The target was a peptidase C39 domain-containing protein from Dielma fastidiosa, possibly a single domain of the full protein. Its sequence: MEKQDCAVKILYALQEKMAIDLSAAINYCDSLIDEHGLSIYDLCAGLALSHVDARAYHTWRIPDTYFIAFVGSRWLGHFMLAKRQGRKIWVYDPLKGEALLSLFHFFMIWHKTLILLYVN

The starting design was a minibinder of 63 residues: RRLLLRVTPKPRSEEKRERFLRYIERFVEAKRAEAAAAGEDSEIDYEITDNDDGTVTVDIYER

This is the structural model for those sequences.
């Protein structure tokens, strides 16, 4: 099982990109991470502590906003931060860094699960 | 009473559930300290609900 703190790195990136304070979410996720990583439930709970309403969907619709995508193999997936930029999708992979993917490439690696973020 | 926050993780084990609840207790203690430092006389507390689907809901509220 992957043991990296991908979720925490995503939260730092999201905090910077959206200019919001996610310190509570980061502290929460950091305290709960183990050799299995964090679940979608754990990540959403952390975001709620920072007053971000995070909702997971199984969908093929890509929003125009920043979202968190679950990607990789069904058995060994991880999180990426993503945002559509025209015909391409900018992604931040905590393991590999930033990239700009075609929609086709993104759909080939994406589990069709994403987390939408509602900030007040 | 006024609901401040609701969080609903799905811990995989009793150990992870206990870690989550210890975190919530510390989080609430910090919020109480913040309120006291700001001169606010607010009573912040929480309630735990174990759900049938294996999730646990914590409501953090102000009395």
């Amino acid at each position: 099982m992957e043991k990296q703190d991908c979720a925490v790195k995503i939260l730092y990136a999201l905090q910077e990109k959206m200019a919001i304070d996610l310190s509570a979410a980061i502290n929460y996720c950091d305290s709960l991470i183990d050799e299995h990583g964090l679940s979608i439930y754990d990540l959403c709970a952390g975001l709620a502590l920072s007053h971000v309403d995070a909702r997971a969907y199984h969908t093929w619709r890509i929003p125009d906003t920043y979202f968190i995508a679950f990607v990789g193999s069904r058995w060994l997936g991880h999180f990426m931060l993503a945002k559509r930029q025209g015909r391409k999708i900018w992604v931040y992979d905590p393991l590999k860094g930033e990239a700009l993917l075609s929609l086709f490439h993104f759909f080939m690696i994406w589990h069709k699960t994403l987390i939408l973020l509602y900030v007040n | 009473r006024r609901l401040l926050l609701r969080v609903t993780p799905k811990p995989r084990s009793e150990e992870k559930r206990e870690r989550f609840l210890r975190y919530i207790e510390r989080f609430v203690e910090a919020k109480r300290a913040e309120a006291a430092a700001a001169g606010e006389d607010s009573e912040i507390d929480y309630e735990i609900t174990d759900n049938d689907d294996g999730t646990v809901t914590v409501d953090i509220y102000e009395r």

The site on the target combined a largely hydrophobic helical surface, formed by Tyr28, Leu32, Tyr41, Ala45 and Leu49, with a polar region offering the acids Asp34 and Asp42 and the backbone from Ser31 to Ile33. The binder faced it mainly with its first strand, its first helix and the loop between them. Nothing was assayed, so all structures and effects on binding described here are model predictions. Each design added binder mutations to the parent, meaning the best design up to that point.

The first design combined Thr8→Phe in the strand with Tyr23→Leu in the helix, and it ranked worse than the parent. Binder Tyr23 had rested against target Asn27, Tyr28 and Ser31 and hydrogen-bonded to the backbone of target Ala24 and Tyr28, whereas Thr8 only grazed the site. Leucine cannot make those bonds, but the variant could not be placed reliably, so the cause remained uncertain.

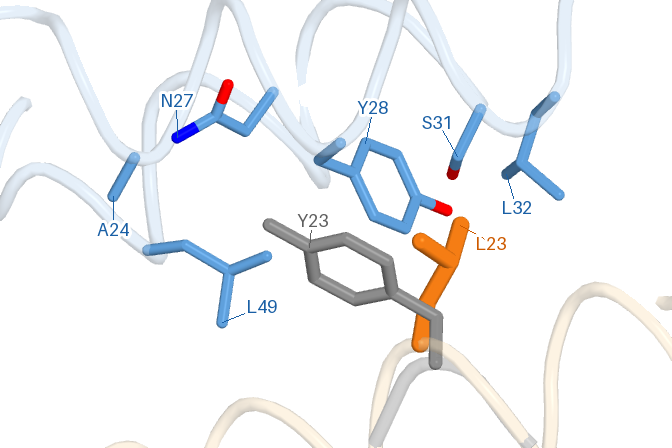
Binder Tyr23→Leu on the parent's pose, with the old side chain gray, the new one orange and target residues, including Asn27, Tyr28 and Ser31, blue. Dashes in these pictures mark polar contacts in a single prediction; the discussion ignores those that don't recur across predictions.

With Lys16→Arg and Tyr23→Met, both in the helix, predicted binding was essentially unchanged, and the parent was kept. Methionine preserved the packing against target Asn27, Tyr28 and Ser31 without tyrosine's hydrogen bonds. Arginine exchanged lysine's salt bridges to target Asp34 and Asp42 for a hydrogen bond to the target's Ile33 backbone. The binder also shifted, rearranging its strand contacts, so gains and losses may have cancelled.

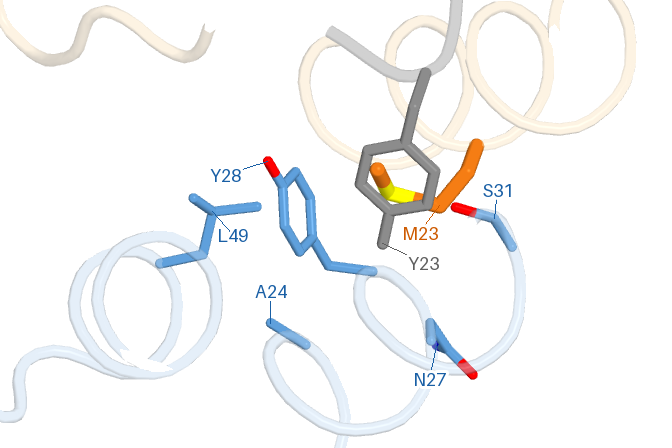
Binder Tyr23→Met beside target Ala24, Asn27, Tyr28 and Ser31.

Val7→Tyr in the first strand and Thr55→Ile in the third were together computed to be unfavorable. The valine had touched target Leu49, and the threonine target Tyr41. No dependable pose emerged. A tyrosine ring may have been too large for the space between strand and target, although the isoleucine could also have contributed.

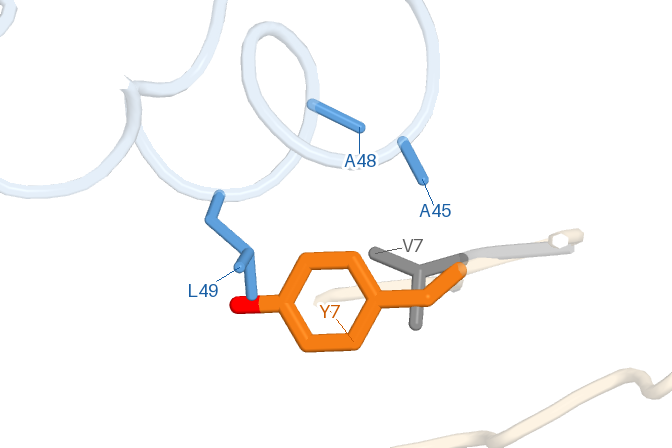
Binder Val7→Tyr on the parent's pose, near target Ala45, Ala48 and Leu49.

Pairing Pro9→Trp in the strand with Arg12→Gly in the loop gave a predicted loss. Proline had sat against target Ala45 and arginine against target His36, and the new arrangement was unresolved. Tryptophan plausibly crowded a spot that had held a compact residue, while glycine removed a side chain and may have loosened the loop.

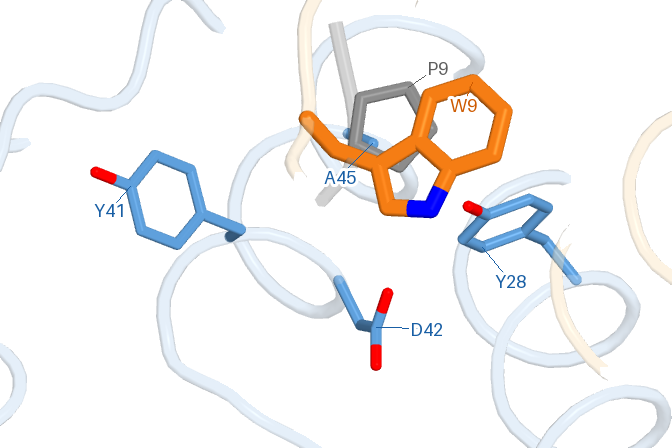
Binder Pro9→Trp on the parent's pose, among target Tyr28, Tyr41, Asp42 and Ala45.

The helix mutations Phe20→Lys and Phe27→Lys were predicted to destabilize the complex. The original rings had covered target Tyr28 and Leu49, respectively. The model found no convincing fit for the variant, consistent with the cost of stripping water from charged side chains to set them on a hydrophobic surface.

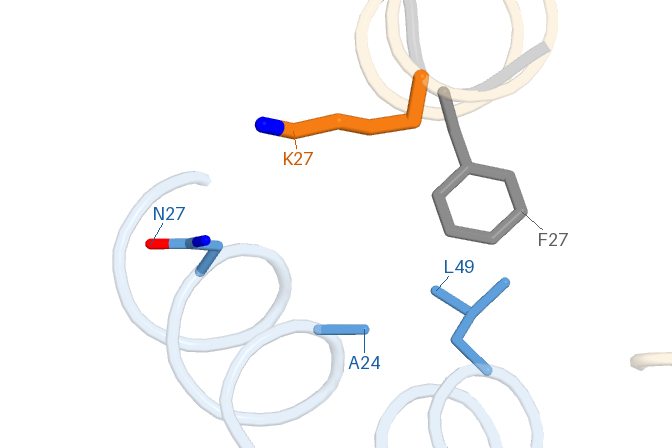
Binder Phe27→Lys on the parent's pose, with target Ala24, Asn27 and Leu49.

A design carrying Tyr23→Phe and Ile24→Phe, neighbors in the helix, ranked worse. The first mutation removed the hydroxyl available for bonding to the backbone of target Ala24 and Tyr28. The second enlarged a residue that had only brushed target Leu49. Without a trustworthy pose, lost hydrogen bonding could not be distinguished from added crowding.

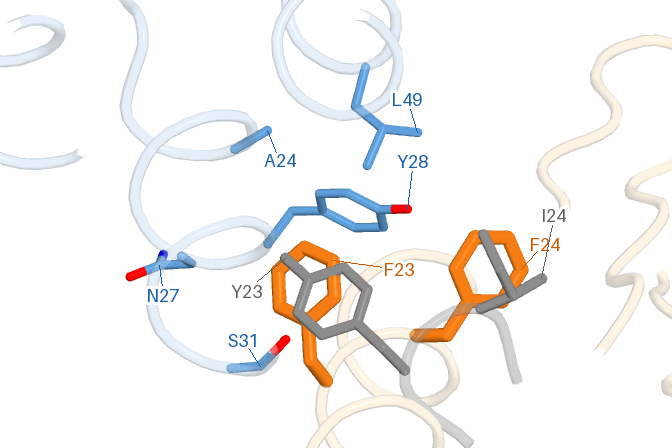
Binder Tyr23→Phe and Ile24→Phe near target Ala24, Tyr28, Ser31 and Leu49.

Ile24→Val with Phe27→Val reduced predicted binding. Both helix positions had faced target Leu49, with binder Phe27 making the firmer contact. The new contacts could not be established, but valine has a shorter reach and is a poor helix former, so keeping these positions hydrophobic was apparently not enough.

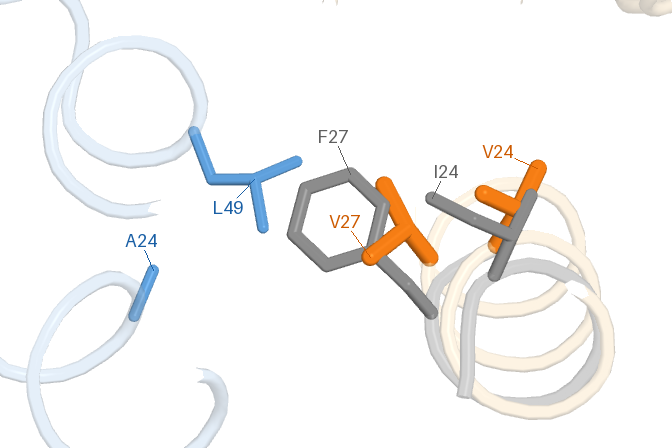
Binder Phe27→Val and Ile24→Val with target Ala24 and Leu49.

Introducing Arg19→Tyr and Phe20→Tyr into the helix was computed to be unfavorable. The arginine had hydrogen-bonded to the backbone of target Ser31 and Ile33 and leaned on target Leu32, while the phenylalanine met target Tyr28. The variant's placement was uncertain. Tyrosine probably could not reproduce arginine's spread of hydrogen-bond donors, and a hydroxyl at binder position 20 may have been awkward to bury.

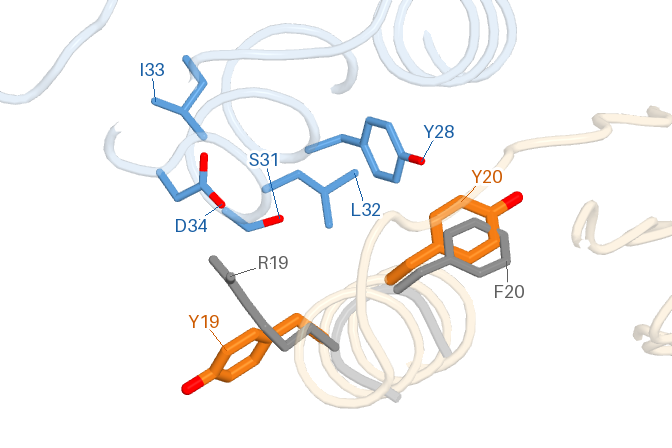
Binder Arg19→Tyr and Phe20→Tyr beside target Tyr28 and Ser31 through Asp34.

The loop mutations Lys10→Leu and Arg12→His brought a predicted loss, leaving the starting design as the parent. Lysine had lain against target Tyr41 and arginine against target His36. Long, flexible side chains may suit this edge because they can pack while keeping their charges in water, though there was no reliable structure of the variant to check this.

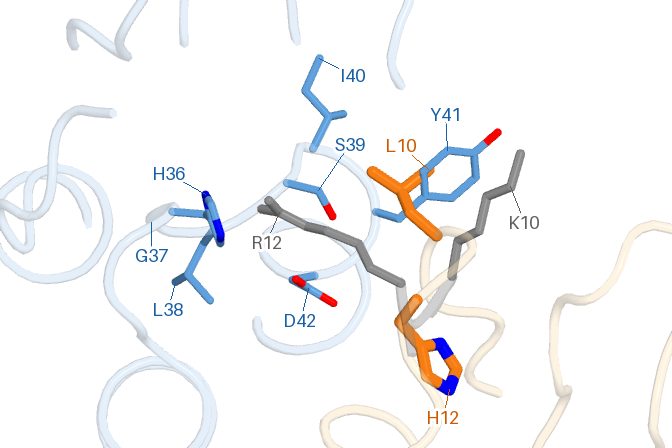
Binder Lys10→Leu and Arg12→His on the parent's pose, along target His36 through Asp42.

Pro9→Asn in the strand, together with Glu15→Ala in the helix, produced a large predicted gain. Where proline had simply touched target Ala45, asparagine kept that contact, added packing against target Tyr41 and hydrogen-bonded to target Tyr28 and Asp42. Binder position 15 had no persistent contact before or after, so asparagine was the likelier cause, although it was not tested alone. The gain came despite binder Arg12 leaving target His36 and binder Tyr23 losing its bond to target Ala24. This design became the parent.

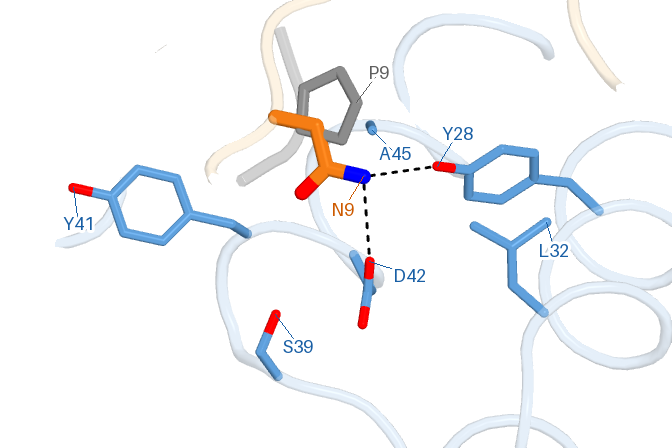
Binder Pro9→Asn among target Tyr28, Tyr41, Asp42 and Ala45.

Asn9→Phe in the strand plus Phe20→Met in the helix ranked far worse than the new parent. Phenylalanine could not supply asparagine's hydrogen bonds to target Tyr28 and Asp42, and methionine replaced the ring that had met the same tyrosine. No credible pose was found, perhaps because both mutations disturbed the hold on target Tyr28.

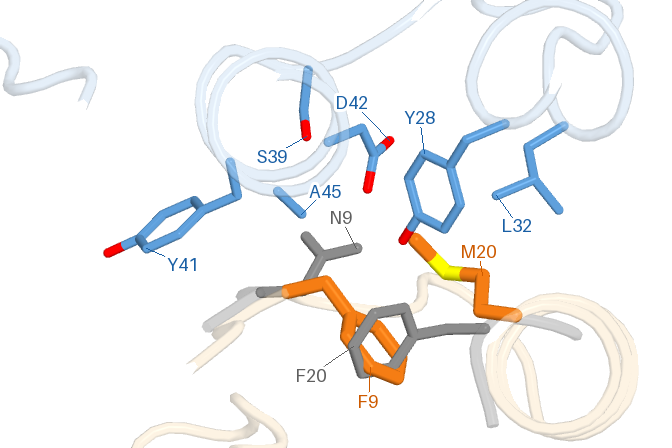
Binder Asn9→Phe and Phe20→Met with target Tyr28, Leu32, Tyr41 and Asp42.

Lys10→Ile in the loop and Phe20→Glu in the helix were predicted to destabilize the complex greatly. The old side chains had contacted target Tyr41 and Tyr28, respectively, and the new ones could not be located with confidence. Glutamate seemed the poorer match, since it replaced aromatic packing with a negative charge at an already acidic site, but its effect was not isolated.

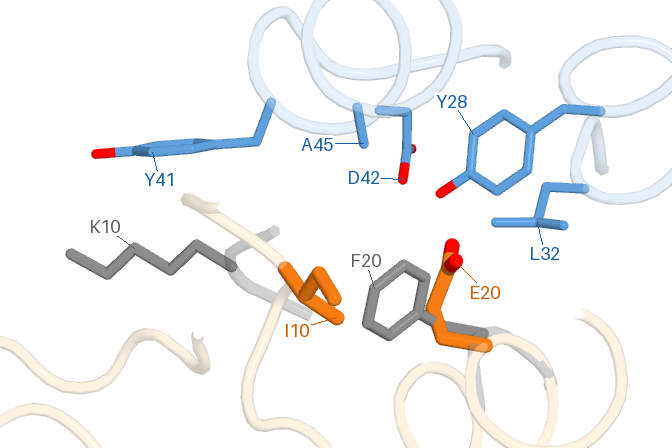
Binder Phe20→Glu and Lys10→Ile on the parent's pose, near target Tyr28, Tyr41 and Asp42.

With Leu3→Arg in the strand and Lys16→Arg in the helix, predicted binding improved. In this parent, the lysine formed a salt bridge only to target Asp34. Arginine's broader charged group bridged target Asp34 and Asp42 and also hydrogen-bonded to the backbone of target Leu32. Binder position 3 made no lasting contact, which pointed to Arg16 as the probable source. The same mutation had brought no net gain alongside Tyr23→Met, so its value may depend on its neighbors. Both mutations were carried forward.

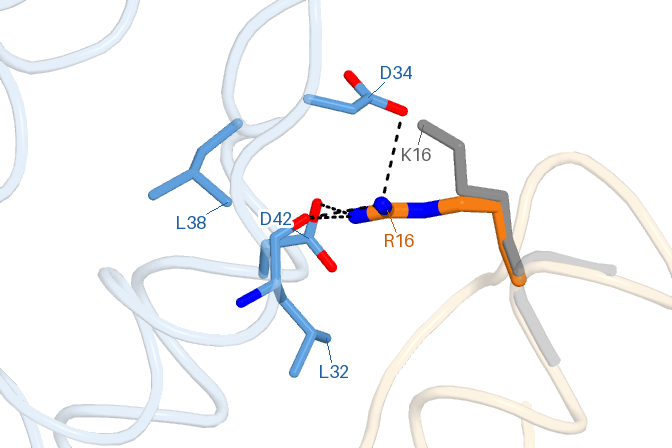
Binder Lys16→Arg with target Leu32, Asp34, Leu38 and Asp42.

Combining Thr8→Trp in the strand with Arg19→Ile in the helix gave a large predicted loss. Isoleucine still touched target Leu32 but gave up the backbone hydrogen bonds to target Ser31 and Ile33. Tryptophan packed against target Tyr41, and binder Arg16 gained a bond to the backbone of target Gly37. However, binder Leu5 and Val7 both lost target Leu49, and Leu5 also lost target His51. The new contacts apparently could not offset these losses.

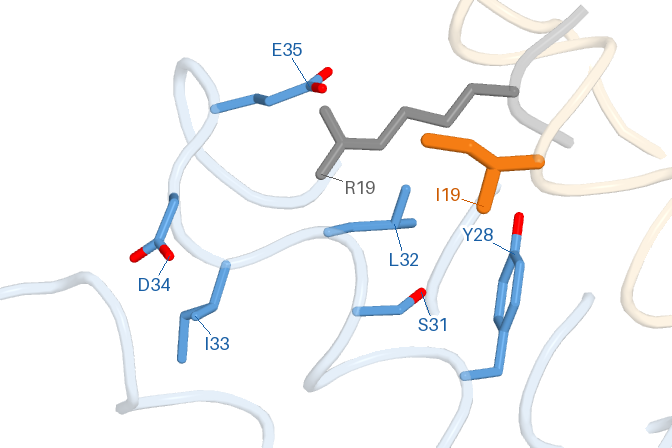
Binder Arg19→Ile beside target Ser31, Leu32 and Ile33.

The strand mutations Leu4→Val and Thr8→Arg were computed to be favorable, and both entered the parent. Before and after, binder position 4 only skimmed target His51, and position 8 only skimmed target Tyr41 and Ala45. Elsewhere, binder Arg16 gained packing against target Leu32. The contacts did not clearly explain the result, though extra positive charge may have complemented the acidic site.

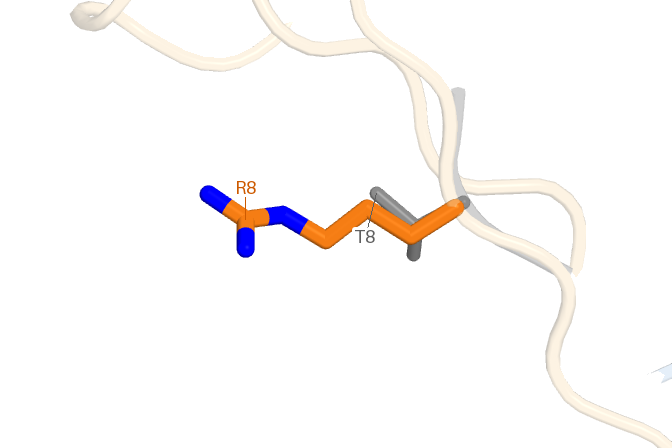
Binder Thr8→Arg, with no target residue near enough to be drawn.

Arg19→Lys and Tyr23→Phe in the helix sharply reduced predicted binding. Most packing survived, with lysine on target Leu32 and phenylalanine on target Asn27, Tyr28, Ser31 and Leu49. Yet the hydrogen bonds to the backbone of target Tyr28, Ser31 and Ile33 all disappeared, while binder Arg12 gained one to that of target Gly37. This suggested that the exact polar groups mattered here, even between chemically similar residues, though the two mutations' shares were unknown.

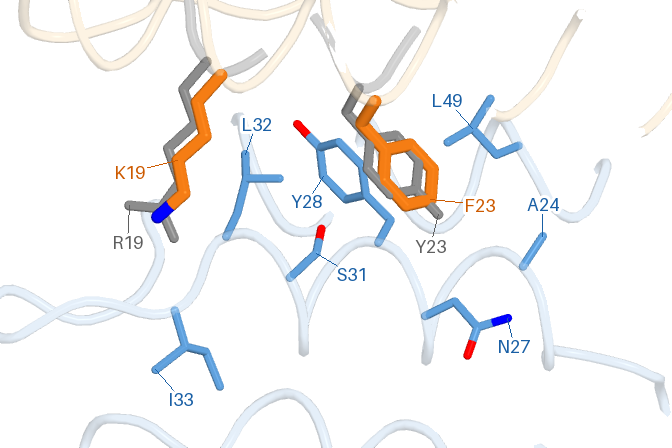
Binder Tyr23→Phe and Arg19→Lys near target Tyr28, Ser31, Leu32 and Ile33.

A design with Asn9→Ile in the strand and Arg16→Leu in the helix ranked far worse. Asparagine had hydrogen-bonded to target Tyr28 and Asp42, and arginine had paired with target Asp34 and Asp42. The variant had no well-defined pose. Hydrocarbon side chains can make none of those bonds and probably left the target's acids without partners.

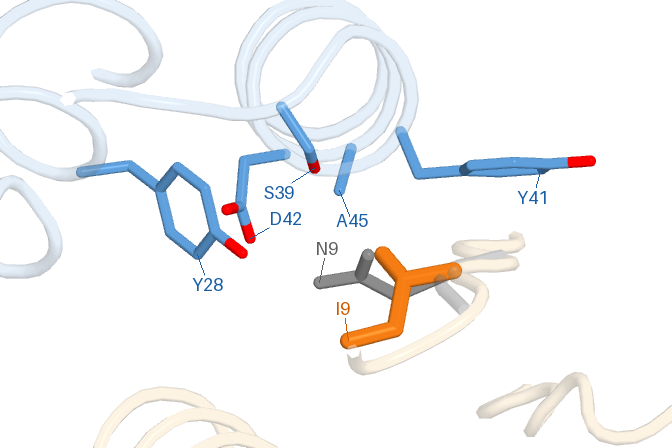
Binder Asn9→Ile on the parent's pose, among target Tyr28, Tyr41, Asp42 and Ala45.

The helix mutations Arg19→Met and Ile24→Val were computed to be strongly unfavorable. Methionine lost arginine's backbone hydrogen bonds and only grazed target Leu32 and Ile33, while valine lost a marginal contact with target Leu49. Binder Arg16 and Tyr23 also let go of target Leu32, suggesting that Arg19 may have helped seat the surrounding helix.

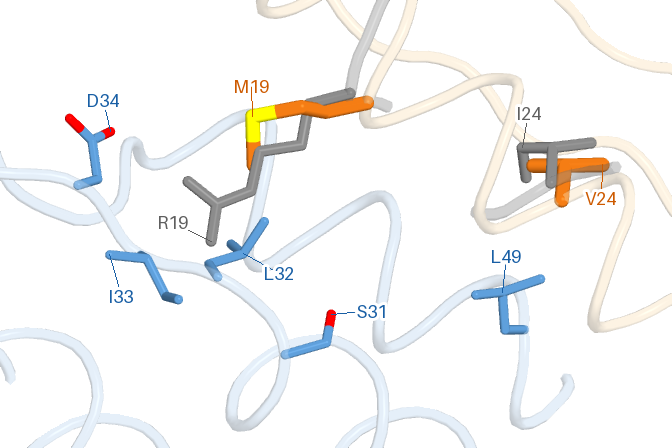
Binder Arg19→Met and Ile24→Val with target Ser31, Leu32, Ile33 and Leu49.

The best design overall carried Leu3→Arg, Leu4→Val, Thr8→Arg, Pro9→Asn, Glu15→Ala and Lys16→Arg. It ranked far better than the start, and its interface was predicted with confidence. Its sequence: RRRVLRVRNKPRSEARRERFLRYIERFVEAKRAEAAAAGEDSEIDYEITDNDDGTVTVDIYER

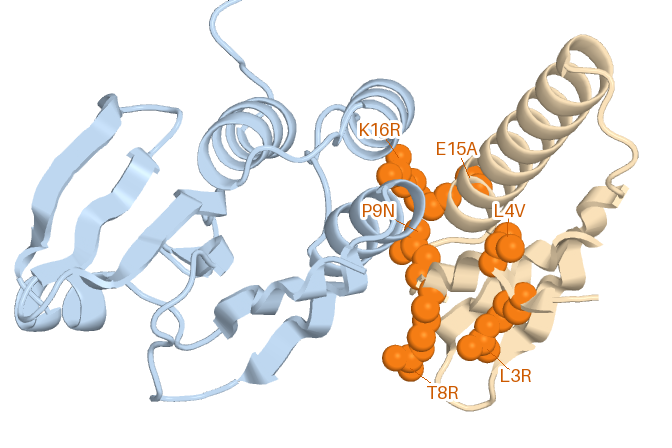
The whole final complex, with the target pale blue, the binder pale orange and side chains that differ from the start as orange spheres.

Against this target, the predictions favored a binder with precise polar contacts flanked by hydrophobic packing. The polar set comprised a compact amide, Asn9, bonded to target Tyr28 and Asp42; Arg16 spanning target Asp34 and Asp42; and Arg19 reaching the backbone of target Ser31 and Ile33. Binder Tyr23 combined broad packing with a bond to the backbone of target Tyr28, although methionine was tolerated there in one shifted pose. Around these, the favored binder kept aromatic Phe20 and Phe27 on target Tyr28 and Leu49, and aliphatic Leu5 and Val7 around target Leu49. Its loop kept long basic side chains, with Lys10 on target Tyr41 and Arg12 forming a salt bridge to target Asp34.

The predictions disfavored designs that put large hydrophobic residues at binder position 9, replaced Arg19 even with lysine, or introduced charge at positions 20 and 27. Designs with aromatic residues at 7, 8 or 24 also ranked worse. Because all mutations came in pairs, these preferences remained inferences, but the recurring pattern was that hydrophobic packing seldom made up for lost bonds to the target's acids and exposed backbone.